# Designing a minibinder for a pyridoxamine 5'-phosphate oxidase family protein

The target is a bacterial protein of the pyridoxamine 5'-phosphate oxidase family, or possibly one domain of it.

Target sequence: MATWAEFAHDDPDLAERARALLYRSGSGEALLATVRGETPPRIHPIAVAVIDDGLYAFILPSPKLTDLEGDGRFALHSYPDPRVPHELQIRGRVRRVDPNKQAALAKTWPFDVGSSPAFEFLIENLVIGVRADRQSWPPRYSSWPRRRNLS

The starting binder is a three-helix protein of 63 residues: MSEEEMLRRYLRIMLEYFEMLEFEGEDDEDYQQAMELYEELQEAIKEGASVSELLQILFKFFQ

A model of the two together, with the target as the first chain:
Amino acid sequence: MATWAEFAHDDPDLAERARALLYRSGSGEALLATVRGETPPRIHPIAVAVIDDGLYAFILPSPKLTDLEGDGRFALHSYPDPRVPHELQIRGRVRRVDPNKQAALAKTWPFDVGSSPAFEFLIENLVIGVRADRQSWPPRYSSWPRRRNLS
Amino acid sequence: MSEEEMLRRYLRIMLEYFEMLEFEGEDDEDYQQAMELYEELQEAIKEGASVSELLQILFKFFQ
Repeated sequence: MATWAEFAHDDPDLAERARALLYRSGSGEALLATVRGETPPRIHPIAVAVIDDGLYAFILPSPKLTDLEGDGRFALHSYPDPRVPHELQIRGRVRRVDPNKQAALAKTWPFDVGSSPAFEFLIENLVIGVRADRQSWPPRYSSWPRRRNLS
Repeated sequence: MSEEEMLRRYLRIMLEYFEMLEFEGEDDEDYQQAMELYEELQEAIKEGASVSELLQILFKFFQ
């Protein structure tokens, strides 16, 4: 698994495209899927940000916080835009941000996050699908880590 | 986005998600949290809160 910085260092063009999809509305946003063991996944809209060296979110007390603290597996999907047929999916695990870093992140966050814990999303795999227009099929896919294709 | 555009967008997202949670039922913990935030927004509107103040409340839904 990699931090956003490690991913961006390895594939800066793909990282820039991924960031643009997280920010396509003008603000960092996504759908977050969380799990805990055998419990069915839950999905919730969240605010995210790419700051310096990582991809982060603040998570208030909630069922999704329990999932992240008890399990830590996640998926993020770009928030859908029916006018633009491009999509991003990220999967991996979260880690809790230490208190000093959390305080620094809170200062740059677009709204007051109070004492909510912060998590960093560590990337296991990432996929972008792009269609030239709404009628094109299949999408052109790009992924990280790169798929090993022997064609 | 302006603050007004953000309020319109994120309020719509929150309301759509809240309506789906309401269909799931009143005992759902996600529904209960969304209801508390919705009530907080309604009270702030009655008290004449600014767009910025409304956004501050609304962004709790996205944490």

The target's site combines strand residues, including E29 and R42 to A47, with loops around S25, P61 and F111 and the helical P63 and K64.

All structures are computed, and every binding change reflects a model's assessment of the interface rather than a measurement. Each round mutates the incumbent, the best design so far, and is compared with it.

## 1. Y10N/F59Y

Binder Y10, in helix 1, lies against target E29 and hydrogen-bonds to it. Binder F59, in helix 3, meets target F111. Is Y10N/F59Y predicted to be favourable or unfavourable for binding?

Result: Unfavourable, so the incumbent stays. Y59 still meets F111, but N10 hardly reaches E29. The shorter side chain is the likelier cause, though neither mutation is tested alone.

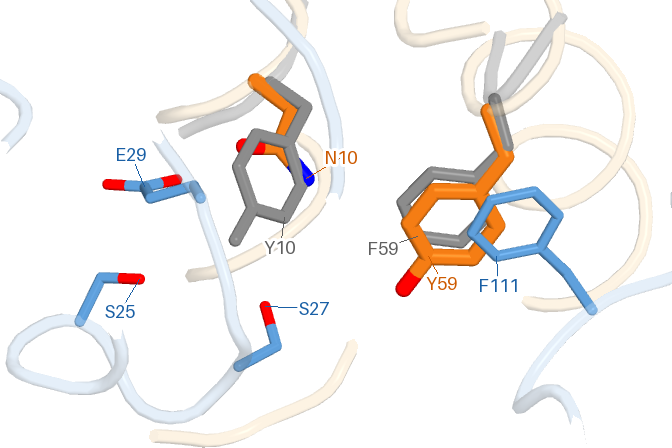
Y10N/F59Y near target S25, S27, E29 and F111, with old side chains gray, new ones orange and target residues blue. The close-ups each come from a single predicted structure, whose polar contacts are dashed; only those that persist from model to model count as bonds in the text.

## 2. Q56R

Binder Q56, in helix 3, touches target D112 and hydrogen-bonds to its backbone. Would Q56R likely compromise the binder's modelled hold?

Result: Unlikely; the hold probably stays the same, and Q56 is kept. R56 only grazes D112, forming no salt bridge despite their opposite charges. The lost hydrogen bond appears to matter little.

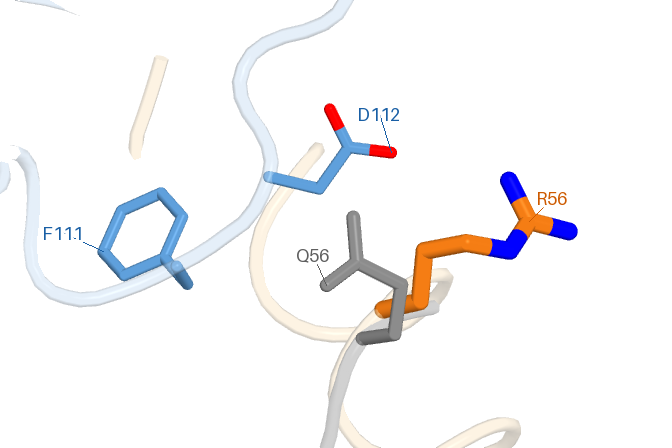
Q56R beside target F111 and D112.

## 3. R9K/Q33R

Binder R9, in helix 1, touches target S25 and forms a salt bridge with target E29. Binder Q33, in helix 2, meets target S62 and hydrogen-bonds to the backbone of target P61. Is predicted binding diminished in R9K/Q33R?

Result: Yes, greatly, and both are dropped. The variant cannot be placed reliably on the target, so its contacts are unknown. Lysine may be a poor substitute for arginine's longer, forked tip, but Q33R could equally be responsible.

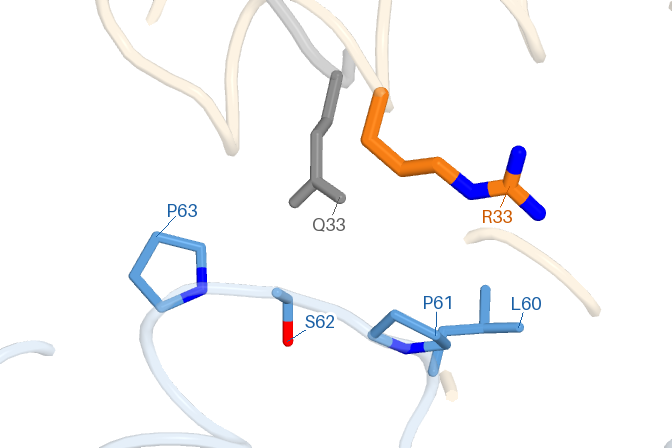
Q33R with target L60, P61, S62 and P63.

## 4. R8A

Binder R8, in helix 1, makes no lasting contact with the target. Is the R8A variant predicted to hold on more tightly?

Result: Seemingly yes, and it becomes the incumbent. A8 makes no lasting contact either. Binder Y10 gains a hydrogen bond to target S27 while packing less against target E29, and binder Y17 now leans on target I43. The effect seems indirect, and the contacts do not reveal its cause.

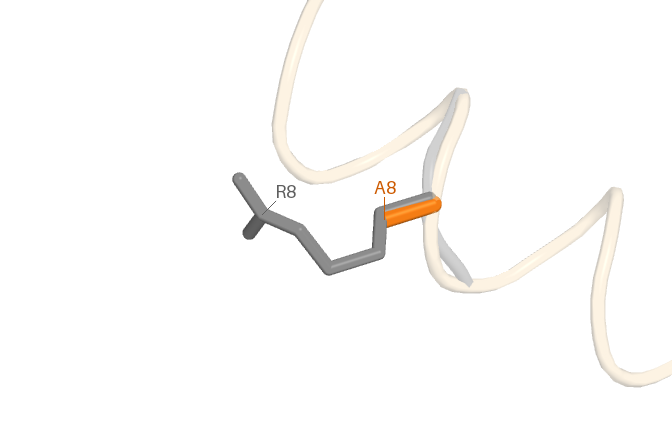
R8A, with no target residue close enough to draw.

## 5. R9E/F59L

Binder R9 touches target S25 and pairs with target E29, while binder F59 rests against target F111. Does R9E/F59L leave predicted binding intact?

Result: No, it impairs binding severely and is discarded. L59 keeps contact with F111, and E9 with S25, but E9 puts a negative charge beside E29. Turning attraction into repulsion probably accounts for much of the loss, although F59L may contribute.

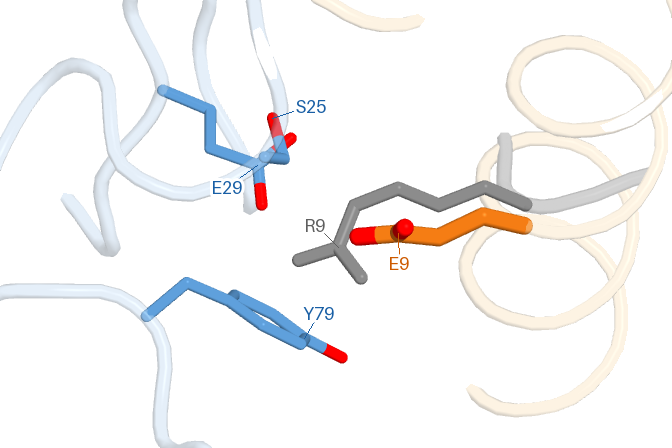
R9E near target S25, E29 and Y79.

## 6. Y17S

Binder Y17, in helix 1, covers target I43, H44 and P45, hydrogen-bonding to H44 and the I43 backbone. How does Y17S change predicted binding?

Result: It erodes binding sharply, so Y17 stays. S17 merely brushes P45. Serine retains a hydroxyl, but apparently needs tyrosine's ring to cover the strand and carry that hydroxyl far enough.

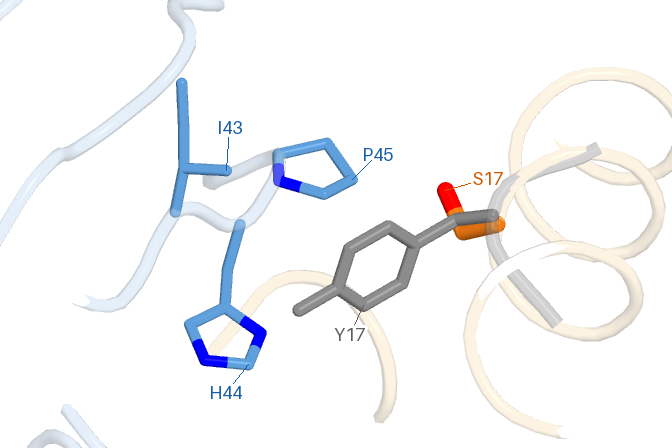
Y17S facing target I43, H44 and P45.

## 7. Y17A/Q33M

Binder Y17 lies along target I43 to P45, and binder Q33 contacts target P61 and S62. Is Y17A/Q33M expected to be favourable or unfavourable for binding?

Result: Strongly unfavourable, and neither is kept. No trustworthy bound arrangement emerges. Given Y17S, losing the ring could be explanation enough, leaving the effect of Q33M unknown.

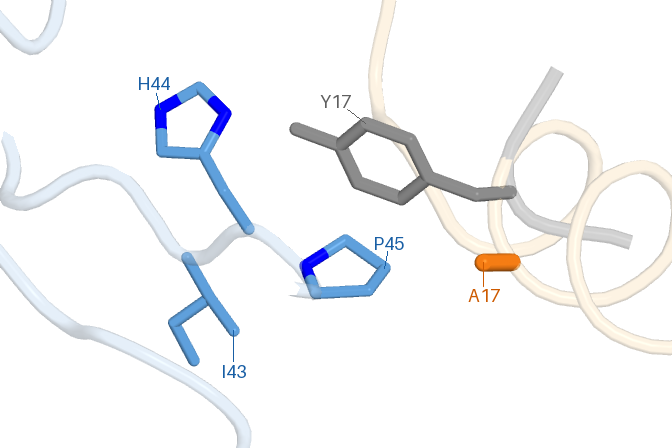
Y17A laid onto the earlier design's pose, with target I43, H44 and P45.

## 8. Y17Q/F61K

Binder Y17 spans target I43 to P45, whereas binder F61, in helix 3, only skims P45. Would Y17Q/F61K likely compromise the modelled hold?

Result: Yes, likely compromising it badly; the incumbent stands. The binder's placement is again uncertain. Glutamine can hydrogen-bond but presumably cannot replace a broad aromatic face, and a charge at binder position 61 may add to the harm.

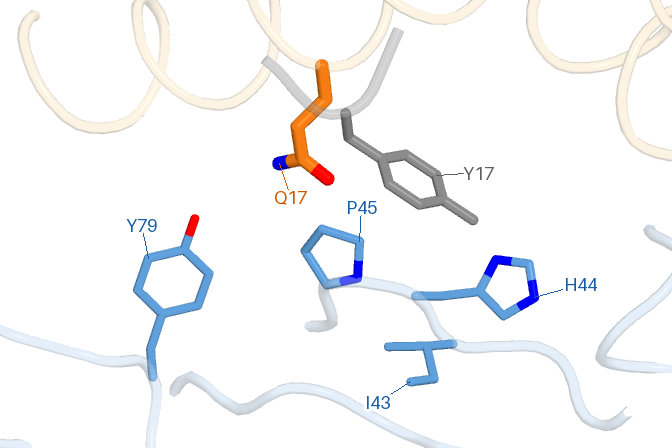
Y17Q superposed on the earlier design's pose, with target I43, H44, P45 and Y79.

## 9. Q33W/Q63M

Binder Q33 contacts target P61 and S62. The binder's last residue, Q63, touches target L60 and V113 and hydrogen-bonds to target S116 and, through backbone, to target K64. Is predicted binding diminished in Q33W/Q63M?

Result: No; it is enhanced, and both mutations enter the incumbent. W33 keeps its predecessor's contacts and adds target P63. M63 gives up the S116 bond but also reaches target F58 and F111. Elsewhere, binder E29 gains a salt bridge with target R36. Both new side chains plausibly bury more nonpolar surface, though their shares cannot be separated.

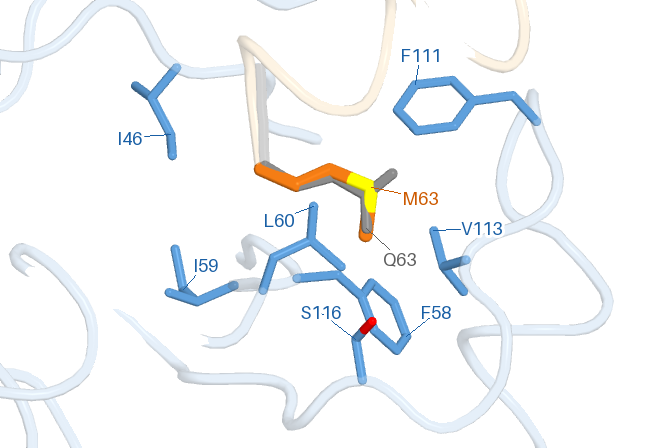
Q63M among target I46, F58, I59, L60, F111, V113 and S116.

## 10. I13G/Q56M/F61L

Binder I13, in helix 1, sits against target P45 and Y79. Binder Q56 bonds to the backbone of target D112, and binder F61 skims P45. Is I13G/Q56M/F61L predicted to hold on more tightly?

Result: Seemingly not; its grip loosens greatly, and it is set aside. M56 touches target F111 and D112, L61 still skims P45, and G13 loses contact altogether. Glycine is the main suspect, since it removes hydrophobic packing and tends to destabilize helices.

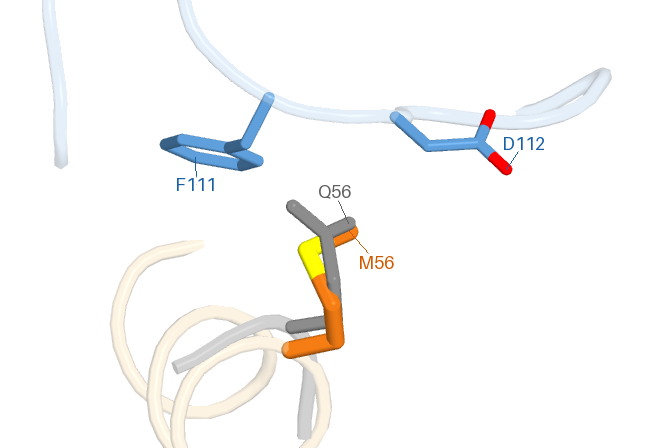
Q56M next to target F111 and D112.

## 11. Y17L/F59Y/F61V

In the current incumbent, binder Y17 rests only on target P45, which binder F61 grazes. Binder F59 meets target F111. Does Y17L/F59Y/F61V leave predicted binding intact?

Result: No, it impairs binding and is not adopted. Y59 adds contact with target A47 and W109, hydrogen-bonding to the latter, and V61 settles against P45. However, L17 scarcely reaches target H44 and P45, and binder Y10 loses its hydrogen bonds. These losses may outweigh the gains.

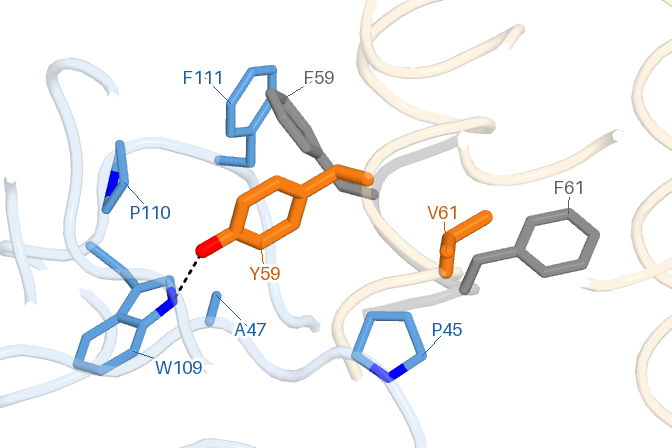
F59Y/F61V with target P45, A47, W109, P110 and F111.

## 12. Y10F/D28Y/F59Y

Binder Y10 hydrogen-bonds to target S27 and E29. Binder D28, in a loop, forms a salt bridge with target R42, and binder F59 meets target F111. How does Y10F/D28Y/F59Y change predicted binding?

Result: It leaves binding about as it is, so the incumbent remains. F10 lacks the hydroxyl for those bonds, and Y28 has no stable partner. Y59 again engages target A47 and W109, perhaps offsetting the losses.

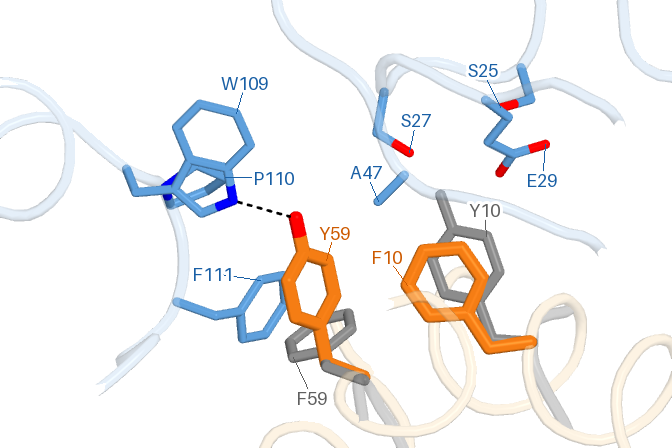
F59Y/Y10F with target S25, S27, E29, A47, W109, P110 and F111.

## 13. L21K

Binder L21, in helix 1, has no consistent contact with the target. Is L21K predicted to be favourable or unfavourable for binding?

Result: Neither; it looks neutral and is not carried forward. K21 also stays clear of the target. Binder D28 loses its salt bridge with target R42, suggesting that this pairing is dispensable.

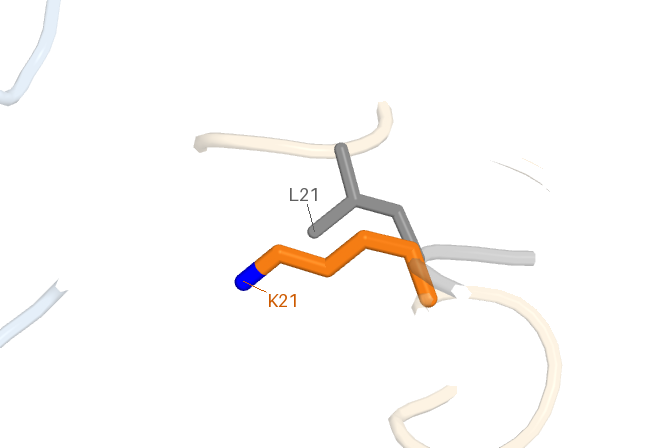
L21K, too far from the target for any of its residues to be drawn.

## 14. D28K/E29L/F59K

Binder D28 pairs with target R42. Binder E29, in helix 2, pairs with target R36 and touches target P63, while binder F59 meets target F111. Would D28K/E29L/F59K likely compromise the modelled hold?

Result: Yes, likely by a wide margin, and all are dropped. Both salt bridges vanish, L29 just brushes P63, and K59 remains against F111. Making the binder more positive near the target's arginines is probably costly, as may be losing the ring at position 59.

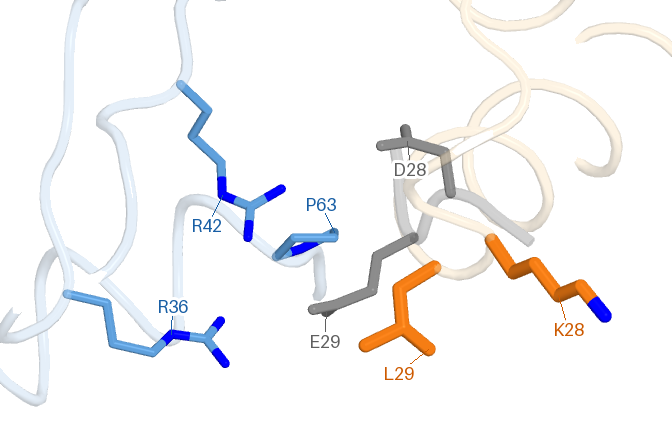
E29L/D28K near target R36, R42 and P63.

## 15. I13T/D30N

Binder I13 contacts target P45 and Y79. Binder D30, in helix 2, touches target R42 and P63 and forms a salt bridge with R42. Is predicted binding diminished in I13T/D30N?

Result: Yes, diminished, so I13 and D30 stay. T13 keeps Y79 but loses P45. N30 stays in place without the salt bridge, although binder E24 now pairs with R42. Reduced packing or the missing charge could each be responsible.

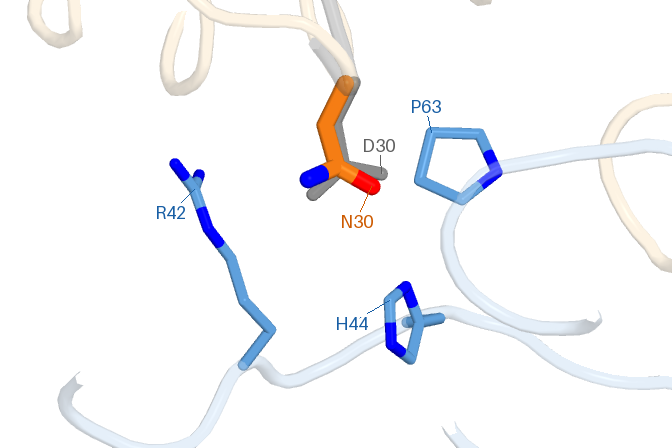
D30N with target R42, H44 and P63.

## 16. R9I

Binder R9 lies against target S25 and pairs with target E29. Is the R9I variant predicted to hold on more tightly?

Result: Seemingly not; its grip loosens, and R9 is retained. I9 makes only glancing contact with either residue. This lone mutation suggests that the polar patch favors arginine's reach and charge.

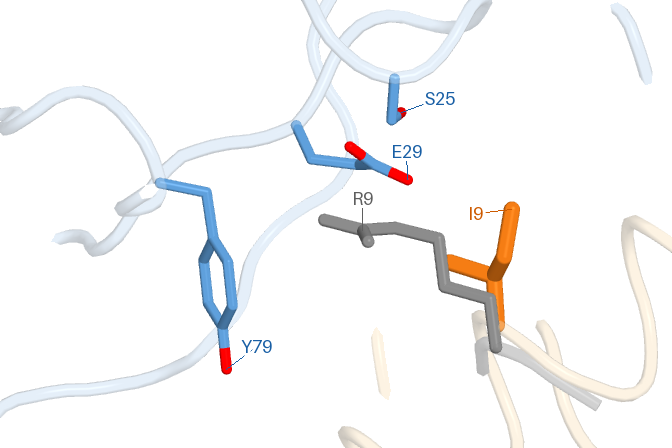
R9I beside target S25, E29 and Y79.

## 17. M6R/Y10W/F59Y

Binder M6, in helix 1, has no regular target partner. Binder Y10 hydrogen-bonds to target S27 and E29, and binder F59 meets target F111. Does M6R/Y10W/F59Y leave predicted binding intact?

Result: Yes, and it improves it, giving a new incumbent. R6 hydrogen-bonds to target S25 and forms a salt bridge with E29. W10 loses S27 but bonds to E29 and reaches F111, while Y59 adds target A47 and hydrogen-bonds to target W109. Better charge pairing and aromatic packing may both help, but no mutation is isolated.

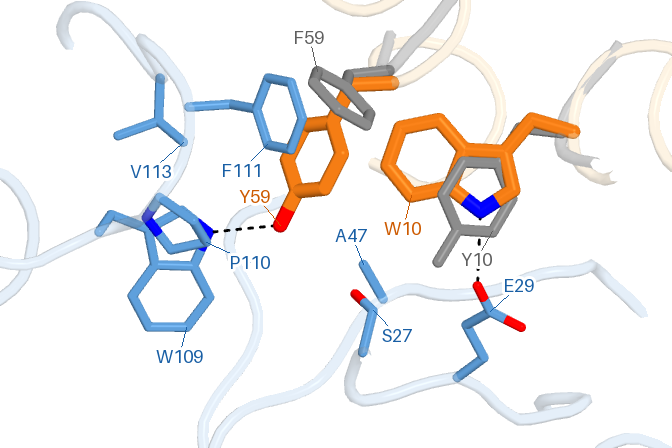
F59Y/Y10W with target S27, E29, A47, W109, P110, F111 and V113.

## 18. A49K

Binder A49 sits in a loop without sustained target contact. How does A49K change predicted binding?

Result: It leaves binding essentially as it is, and A49 stays. K49 finds no partner either, presumably because this loop lies outside the interface.

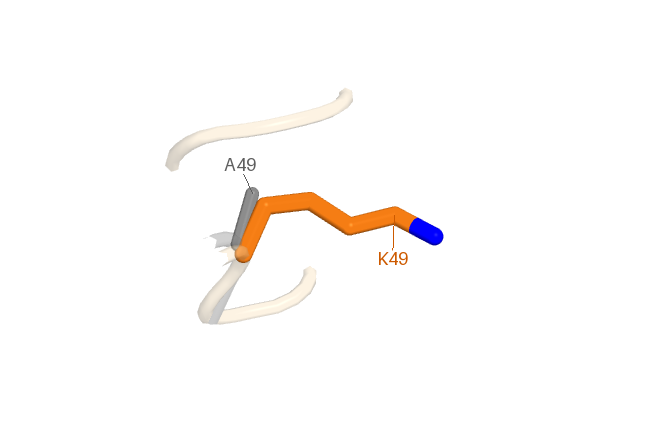
A49K, with no target residue within drawing range.

## What does this target want from a binder?

The best design comes from round 17 and carries M6R/R8A/Y10W/Q33W/F59Y/Q63M. Its predicted binding is far better than that of the start, with a confidently modelled interface.

Final sequence: MSEEERLARWLRIMLEYFEMLEFEGEDDEDYQWAMELYEELQEAIKEGASVSELLQILYKFFM

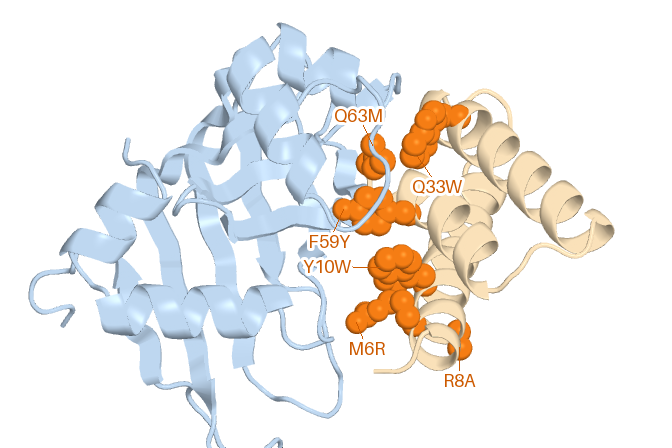
The final complex, with the target pale blue, the binder pale orange and side chains that differ from the start as orange spheres.

The predictions favor matching the target's charges. Binder R9, joined by R6, faces target S25 and E29, while acidic binder residues at 29 and 30 face target R36 and R42.

They also favor substantial nonpolar or aromatic side chains. Binder I13 and Y17 cover target P45, beside the unchanged binder F62, whose backbone bonds to target A47. Binder W10 and Y59 meet target F111, with the Y59 hydroxyl reaching target W109. Binder W33 lies along target P61 to P63, and binder M63 sits among target F58, L60 and V113. Of the adopted mutations, only R8A is shown to help alone, and it acts outside the direct contacts.

The predictions argue against shrinking binder positions 13 or 17, placing asparagine at 10, replacing the arginine at 9, or removing the negative charges at 29 and 30, though several of these warnings rest on combined mutations. Lysine at 21 or 49 and arginine at 56 make little predicted difference.